# A nanobody against an iron-sulfur cluster assembly accessory protein

The binder covers a patch where a helix, neighboring strands and loops meet on its target, an iron-sulfur cluster assembly accessory protein from Actinomycetes. Nonpolar side chains lie there beside a histidine and an acidic loop. Every structure and outcome here is a prediction, with no measurement behind it.

Target sequence: MTDTLTHGLEITEAAKAELRRHIESADLSDLAEGEKLRLRVEVKVGGCAGFQYLPFVLTPELREDDLVKDFDGVEVVVDGMSAPFINGATFDFVDTFQKRSFEIDNPNSQGTCACGSSFN

Starting nanobody: QVQLVESGGGLVQAGGSLKVSCAASGRTISDYAMAWFRQAPGKEREFVSGISTGGLTYYADSVKGRFTISRDNTKNTVSLQMDSLKPEDTAVYYCAAAKKNYLDLSGEEYYDYWGQGTQVTVSS

A model of the two together, with the target as the first chain:
């Protein structure tokens, strides 16, 4: 049973390091005591043949149905609606000469319709 | 609500430098990711540079190494220093602010507040 109080999204060491860099560099002066920035991964159900990721954001916001997983101080939050769709996916950071971007590899992702692809 | 006003645009010869500034009012910019976009005549508006709430900077490939974005939270401004200007840099430059801490600052749709733009013209 994978229910408990966490989700099934994993992150690579590269993603963890880059997320930590972003979090540690952020201006935390407006955070209330006890708040911290977390990566939110959220999908929306589209009319396309698949699901789309909302843009990745660092946020202190927590919602009632959120699931949080901690990766050595880097917390990742996924809402209850999104969790089933990203179970088993891996969040990565690609840093090559041609690009620097966060990407997600999701074995549950359905291919593409003629017009659609996932956000990244 | 935050209001953004750009200034510092003008005419400059190729190879020259120019600094555009964006003054914010209504709210302090320390809580916002800030970006510069530009739009040349007949073209779509494109990302130029961004700076996160924590000061991480991002640049479009076409301006990397020539442009420098900076933020001054005490003056509530963000600036873009543009060096080694080319005629292709001619555009209206827009300042934008996003409420959320997006990991990718280049998406035009991420920005909630926009200035009116300042014209930069680079003559050959």
């Amino acid at each position: 049973m994978t229910d408990t109080l966490t989700h099934g999204l994993e992150i690579t060491e590269a993603a963890k390091a880059e997320l930590r860099r972003h979090i540690e560099s952020a201006d935390l002066s407006d955070l209330a005591e006890g708040e911290k920035l977390r990566l939110r991964v959220e999908v929306k159900v589209g009319g396309c043949a698949g699901f789309q990721y909302l843009p990745f954001v660092l946020t202190p916001e927590l919602r009632e149905d959120d699931l949080v997983k901690d990766f050595d101080g880097v917390e990742v939050v996924v809402d209850g609606m999104s969790a089933p769709f990203i179970n088993g996916a891996t969040f990565d950071f690609v840093d090559t000469f041609q690009k620097r971007s966060f990407e997600i590899d999701n074995p549950n992702s359905q291919g593409t319709c003629a017009c659609g692809s996932s956000f990244n | 609500q935050v209001q953004l006003v750009e200034s510092g645009g003008g005419l400059v010869q190729a190879g020259g430098s120019l600094k555009v500034s964006c003054a914010a009012s209504g709210r302090t910019i320390s809580d916002y990711a800030m970006a510069w976009f530009r739009q040349a005549p007949g073209k779509e508006r494109e990302f130029v540079s961004g700076i996160s709430t924590g000061g991480l900077t991002y640049y479009a490939d076409s301006v990397k190494g020539r442009f420098t974005i900076s933020r001054d939270n005490t003056k509530n401004t963000v600036s873009l220093q543009m060096d080694s200007l080319k005629p292709e840099d001619t555009a209206v430059y827009y300042c934008a602010a996003a409420k959320k801490n997006y990991l990718d600052l280049s998406g035009e749709e991420y920005y909630d507040y926009w200035g009116q733009g300042t014209q930069v013209t680079v003559s050959s």

Numbering is sequential along each chain, without an antibody scheme. At the start, the binder's CDR3 loop forms backbone hydrogen bonds with target Phe56 and Leu58, and its Leu103 nestles among target Leu19, His22, Leu39, Phe56, Leu58 and Phe102. CDR2 lies against the helix, and CDR1 approaches target Asp30.

Each variant mutates the current lead, the best design so far, beginning with this nanobody.

## 1. Thr53 to His

Binder Thr53, in CDR2, grazes target Ala26 and Asp27. With histidine here, predicted affinity increases, and the variant becomes the current lead. His53 makes no steady contact, and binder Lys100 loses its packing on target Val57, so the contacts leave the gain unexplained.

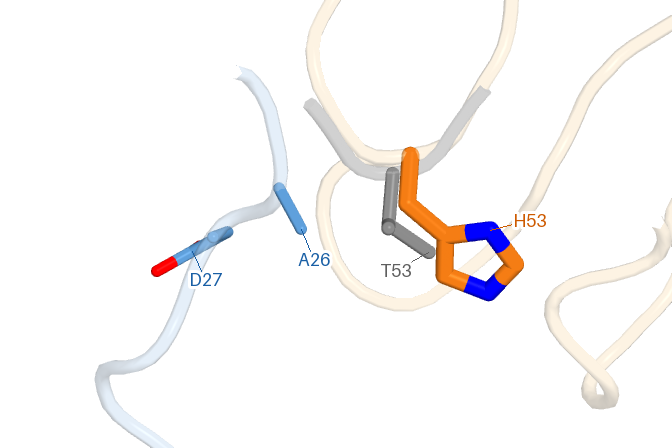
Thr53 to His near target Ala26 and Asp27, with the old side chain gray, the new one orange and target residues blue. Each close-up shows one of several predicted models, with close polar atoms joined by dashes; the discussion ignores those that don't recur across predictions.

## 2. Gly54 to Thr, Tyr102 to Phe and Ser106 to Asn

Binder Gly54 brushes target Ser25 and Ala26, Tyr102 rests on target Pro55, and Ser106 has no steady partner. The computed verdict is a severely impaired binder, and all three mutations are dropped. The model finds no reliable placement on the target, and this variant alone cannot show which mutation is responsible.

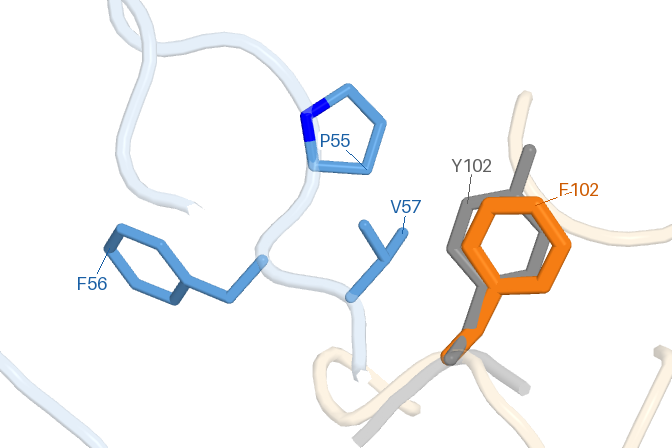
Tyr102 to Phe, with target Pro55, Phe56 and Val57.

## 3. Gly54 to Pro

This variant changes only the CDR2 glycine that skims target Ser25 and Ala26. Predicted binding is much weaker, so glycine stays. Proline does pack against Ala26, but its ring restricts the backbone. The loop may need a conformation, or a close fit, that glycine allows.

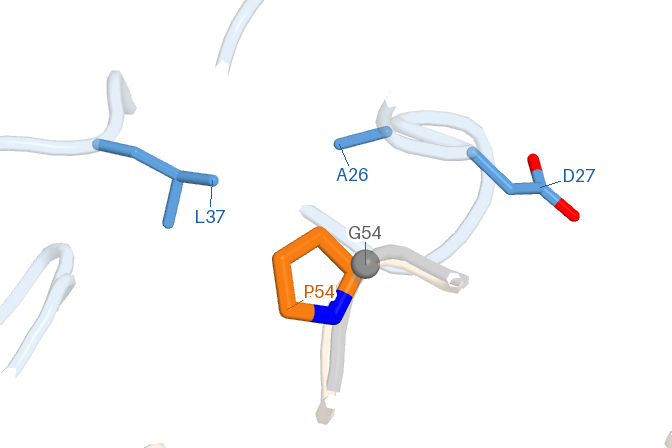
Gly54 to Pro near target Ala26, Asp27 and Leu37, with the old binder superimposed on the new pose.

## 4. Leu56 to Asn

Binder Leu56 lies against Arg21, His22 and Ser25 of the target helix. In predicted binding, the asparagine variant is impaired, and it is discarded. Asn56 only grazes His22 and Ser25. Even polar residues offer carbon surfaces for packing, and leucine probably covers these better than a polar amide does.

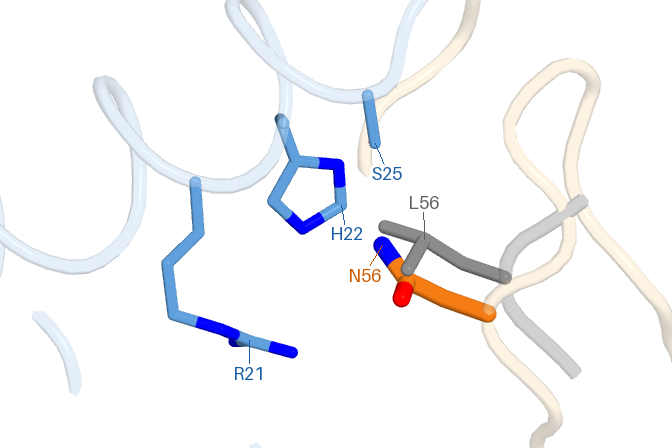
Leu56 to Asn, with target Arg21, His22 and Ser25.

## 5. Asn101 to Tyr, Ser106 to Tyr and Gly107 to Gln

In CDR3, binder Asn101 packs on target Leu58 and shares a backbone hydrogen bond with it, while Ser106 and Gly107 have no steady contacts. Modelled affinity increases, and all three mutations enter the current lead.

Tyr101 keeps the Leu58 contacts, packs on target His22 and hydrogen-bonds to that residue's side chain and backbone. Tyr106 just reaches target Arg100, and Gln107 has no steady partner. Elsewhere, binder Asp31 gains packing and hydrogen bonds with target Ser29. Tyr101 is a plausible contributor, but the three effects are not separated here.

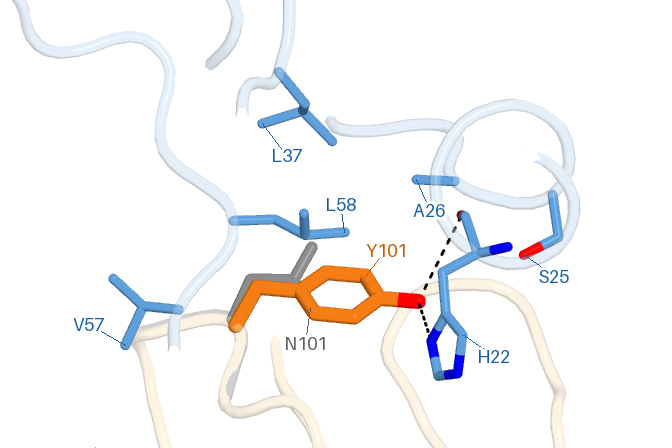
Asn101 to Tyr, with target His22, Ser25, Ala26, Leu37, Val57 and Leu58.

## 6. Gly54 to Pro

Binder Gly54 still lightly touches target Ser25 and Ala26 in the new lead. The predicted verdict on proline is a greatly impaired binder, and glycine is retained. No dependable pose emerges. Every variant replacing this glycine has fared badly, which suggests a need for flexibility or minimal bulk.

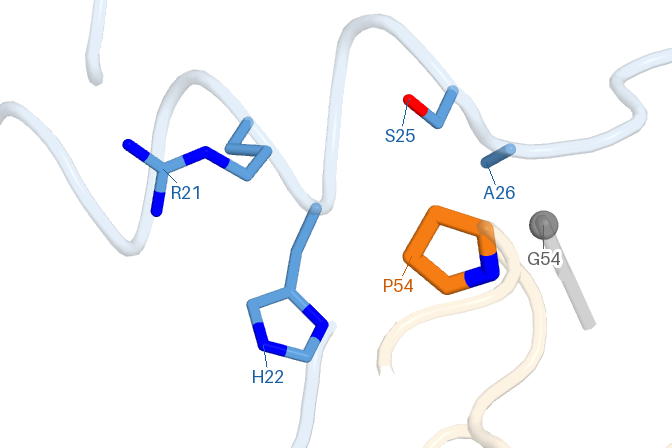
Gly54 to Pro, with target Arg21, His22, Ser25 and Ala26.

## 7. Tyr101 to Asn

Binder Tyr101, which spans target His22 and Leu58, reverts while Tyr106 and Gln107 remain. Binding is predicted to be far weaker, so tyrosine stays. The model cannot place this variant with confidence. The reversion isolates position 101 and suggests that the lead depends on a side chain long enough to reach the helix.

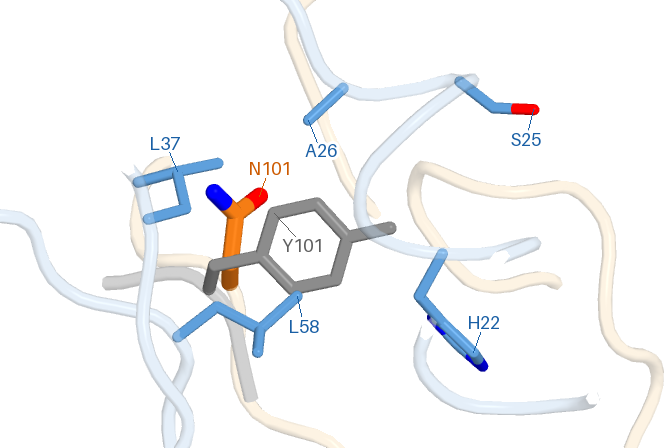
Tyr101 to Asn, with target His22, Ser25, Ala26, Leu37 and Leu58.

## 8. His53 to Thr

In the current lead, binder His53 packs against target Leu28. Computed binding is heavily impaired by the return to threonine, and histidine is kept. Thr53 only brushes target Asp27, the binder shifts, and its Asp31 loses contact with target Ser29. The larger ring may help hold the binder against this loop.

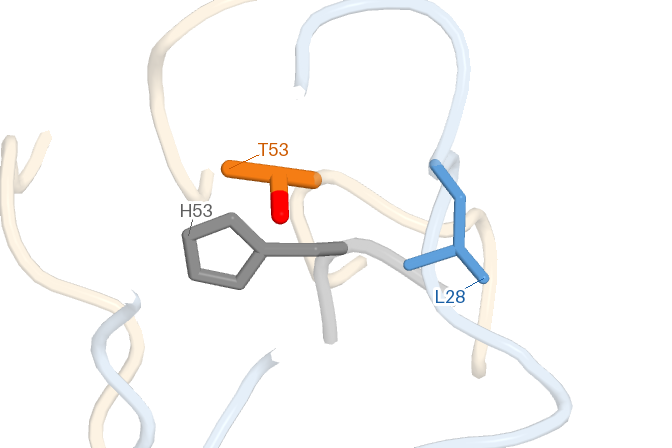
His53 to Thr, with target Leu28.

## 9. Asp31 to Ile

Binder Asp31, in CDR1, packs on and hydrogen-bonds to target Ser29, but sits near the like charge of target Asp30. With isoleucine, predicted affinity decreases, and the lead stands. Ile31 packs on target Asp27, which binder Ser30 now also touches and hydrogen-bonds to, while His53 leaves target Leu28. The lost Ser29 and Leu28 contacts apparently outweigh the new ones and any relief of repulsion.

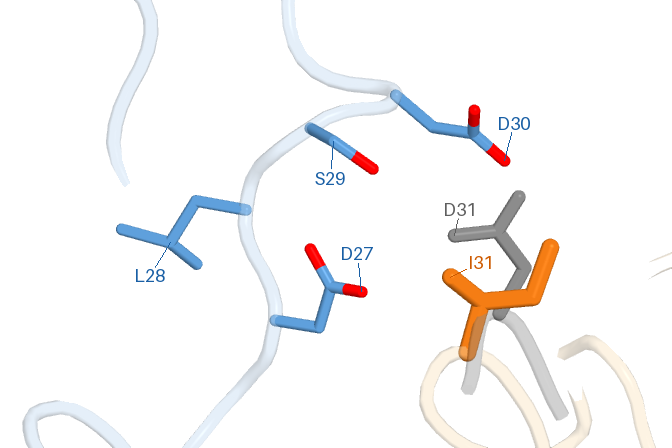
Asp31 to Ile, with target Asp27, Leu28, Ser29 and Asp30.

## 10. Ser30 to Asp

Binder Ser30 makes glancing contact with target Asp27 and Leu28. The modelled verdict is an impaired binder, so serine remains. The new carboxylate lies close to target Asp27, and binder Asp31 stops packing on target Ser29. Repulsion from the acidic loop is the likely cause.

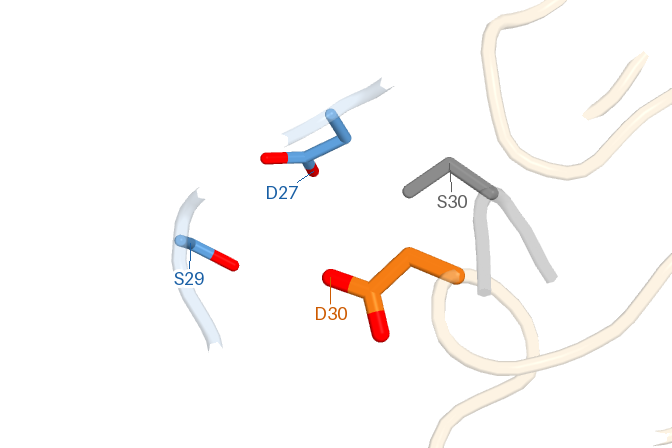
Ser30 to Asp, with target Asp27 and Ser29.

## 11. Tyr58 to Ser

Binder Tyr58, in CDR2, hydrogen-bonds to target His22 in the starting design but only grazes it in the current lead. Predicted binding after the mutation is stronger, and this variant takes the lead. Ser58 has no steady target contact, so no new interaction explains the gain. The ring may have become surplus once binder Tyr101 engaged His22.

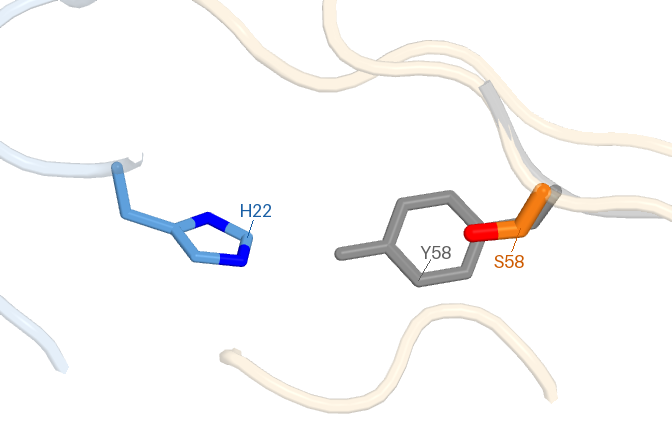
Tyr58 to Ser, with target His22.

## 12. Tyr101 to Asn

With Ser58 in place, binder Tyr101 still packs on and hydrogen-bonds to target His22 and Leu58. In predicted binding, the asparagine variant is severely impaired, and it is set aside. Asn101 keeps the Leu58 contacts but loses His22, the pose shifts, and binder Lys100 leaves target Val57, which it touches in this lead. Backbone pairing alone seems unable to replace the bridge from strand to helix.

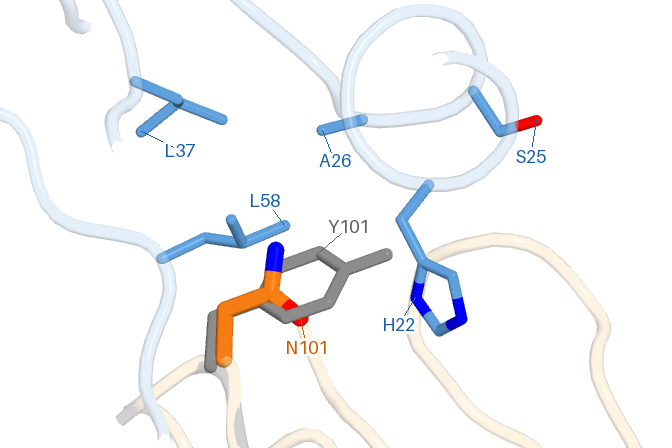
Tyr101 to Asn, with target His22, Ser25, Ala26, Leu37 and Leu58.

## 13. Tyr106 to Leu

Binder Tyr106 has no steady target contact in the current lead. With leucine, computed affinity roughly matches that of the lead, which is retained. Leu106 finds no partner either, consistent with a position outside the interface.

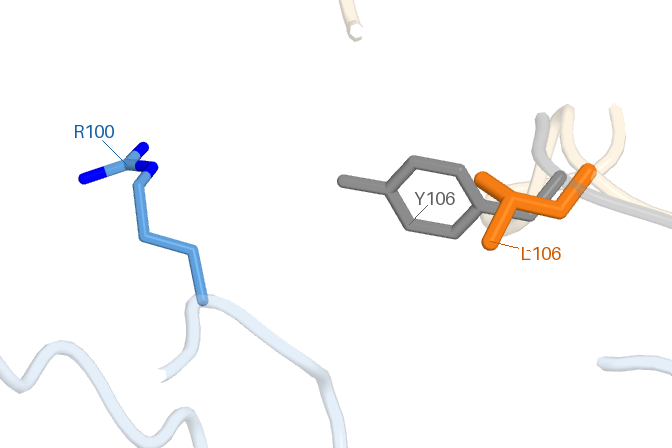
Tyr106 to Leu, with target Arg100.

## 14. Tyr110 to Thr

Binder Tyr110, in CDR3, rests on target Pro55. The predicted verdict is a greatly impaired binder, and tyrosine stays. Thr110 makes no steady contact, and the pose shifts. Binder Tyr101 exchanges target His22 for Leu37, Lys100 loses target Val57, and His53 gains target Ala26. Aromatic rings pack well against proline, and this pairing probably steadies the whole interface.

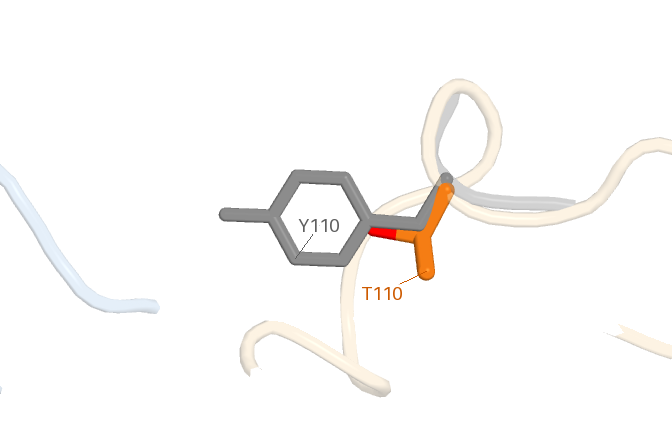
Tyr110 to Thr, with the old binder superimposed on the new pose and no target residue near enough to draw.

## 15. Tyr102 to Phe

Binder Tyr102 packs against target Pro55 and Val57. Predicted binding after the mutation is about the same, so the lead keeps tyrosine. Phenylalanine preserves both contacts, suggesting that the hydroxyl is dispensable. It also seems unlikely to have caused the loss in variant 2 by itself, although the background differs.

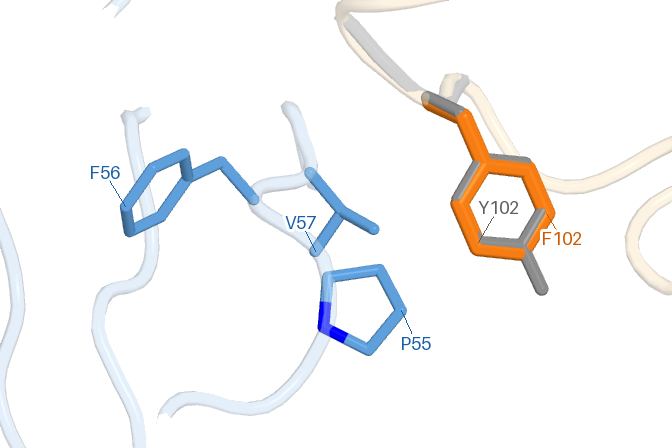
Tyr102 to Phe, with target Pro55, Phe56 and Val57.

## The resulting design

Variant 11 is the best design, with a confidently modelled interface and predicted binding far better than at the start. It carries Thr53 to His, Tyr58 to Ser, Asn101 to Tyr, Ser106 to Tyr and Gly107 to Gln.

Final nanobody: QVQLVESGGGLVQAGGSLKVSCAASGRTISDYAMAWFRQAPGKEREFVSGISHGGLTSYADSVKGRFTISRDNTKNTVSLQMDSLKPEDTAVYYCAAAKKYYLDLYQEEYYDYWGQGTQVTVSS

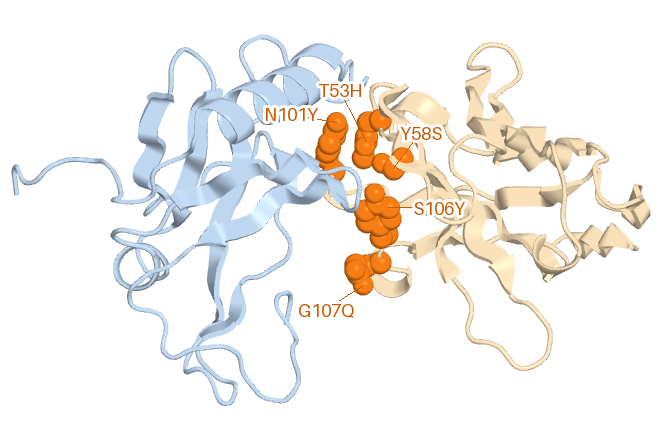
The final complex, with the target pale blue, the binder pale orange and side chains that differ from the start as orange spheres.

## What the target asks of a binder

The predictions favor a CDR3 that pairs its backbone with target Phe56 and Leu58 and presents large side chains. Binder Tyr101 bridges target His22 and Leu58, Tyr110 covers target Pro55, and either tyrosine or phenylalanine at 102 meets Pro55 and Val57. Binder Leu103 occupies the nonpolar patch, though its importance is untested.

In CDR2, the models prefer His53 against target Leu28, glycine at 54, nonpolar Leu56 on the helix, and serine over tyrosine at 58. At the acidic loop, they favor binder Asp31 as a hydrogen-bonding partner for target Ser29. Binder Lys99, also untested, forms a salt bridge with target Asp30. Binder position 106 accepts tyrosine or leucine.

The predictions argue against small polar replacements at binder positions 53, 101 and 110, proline at 54, asparagine at 56, isoleucine at 31, and added negative charge beside target Asp27.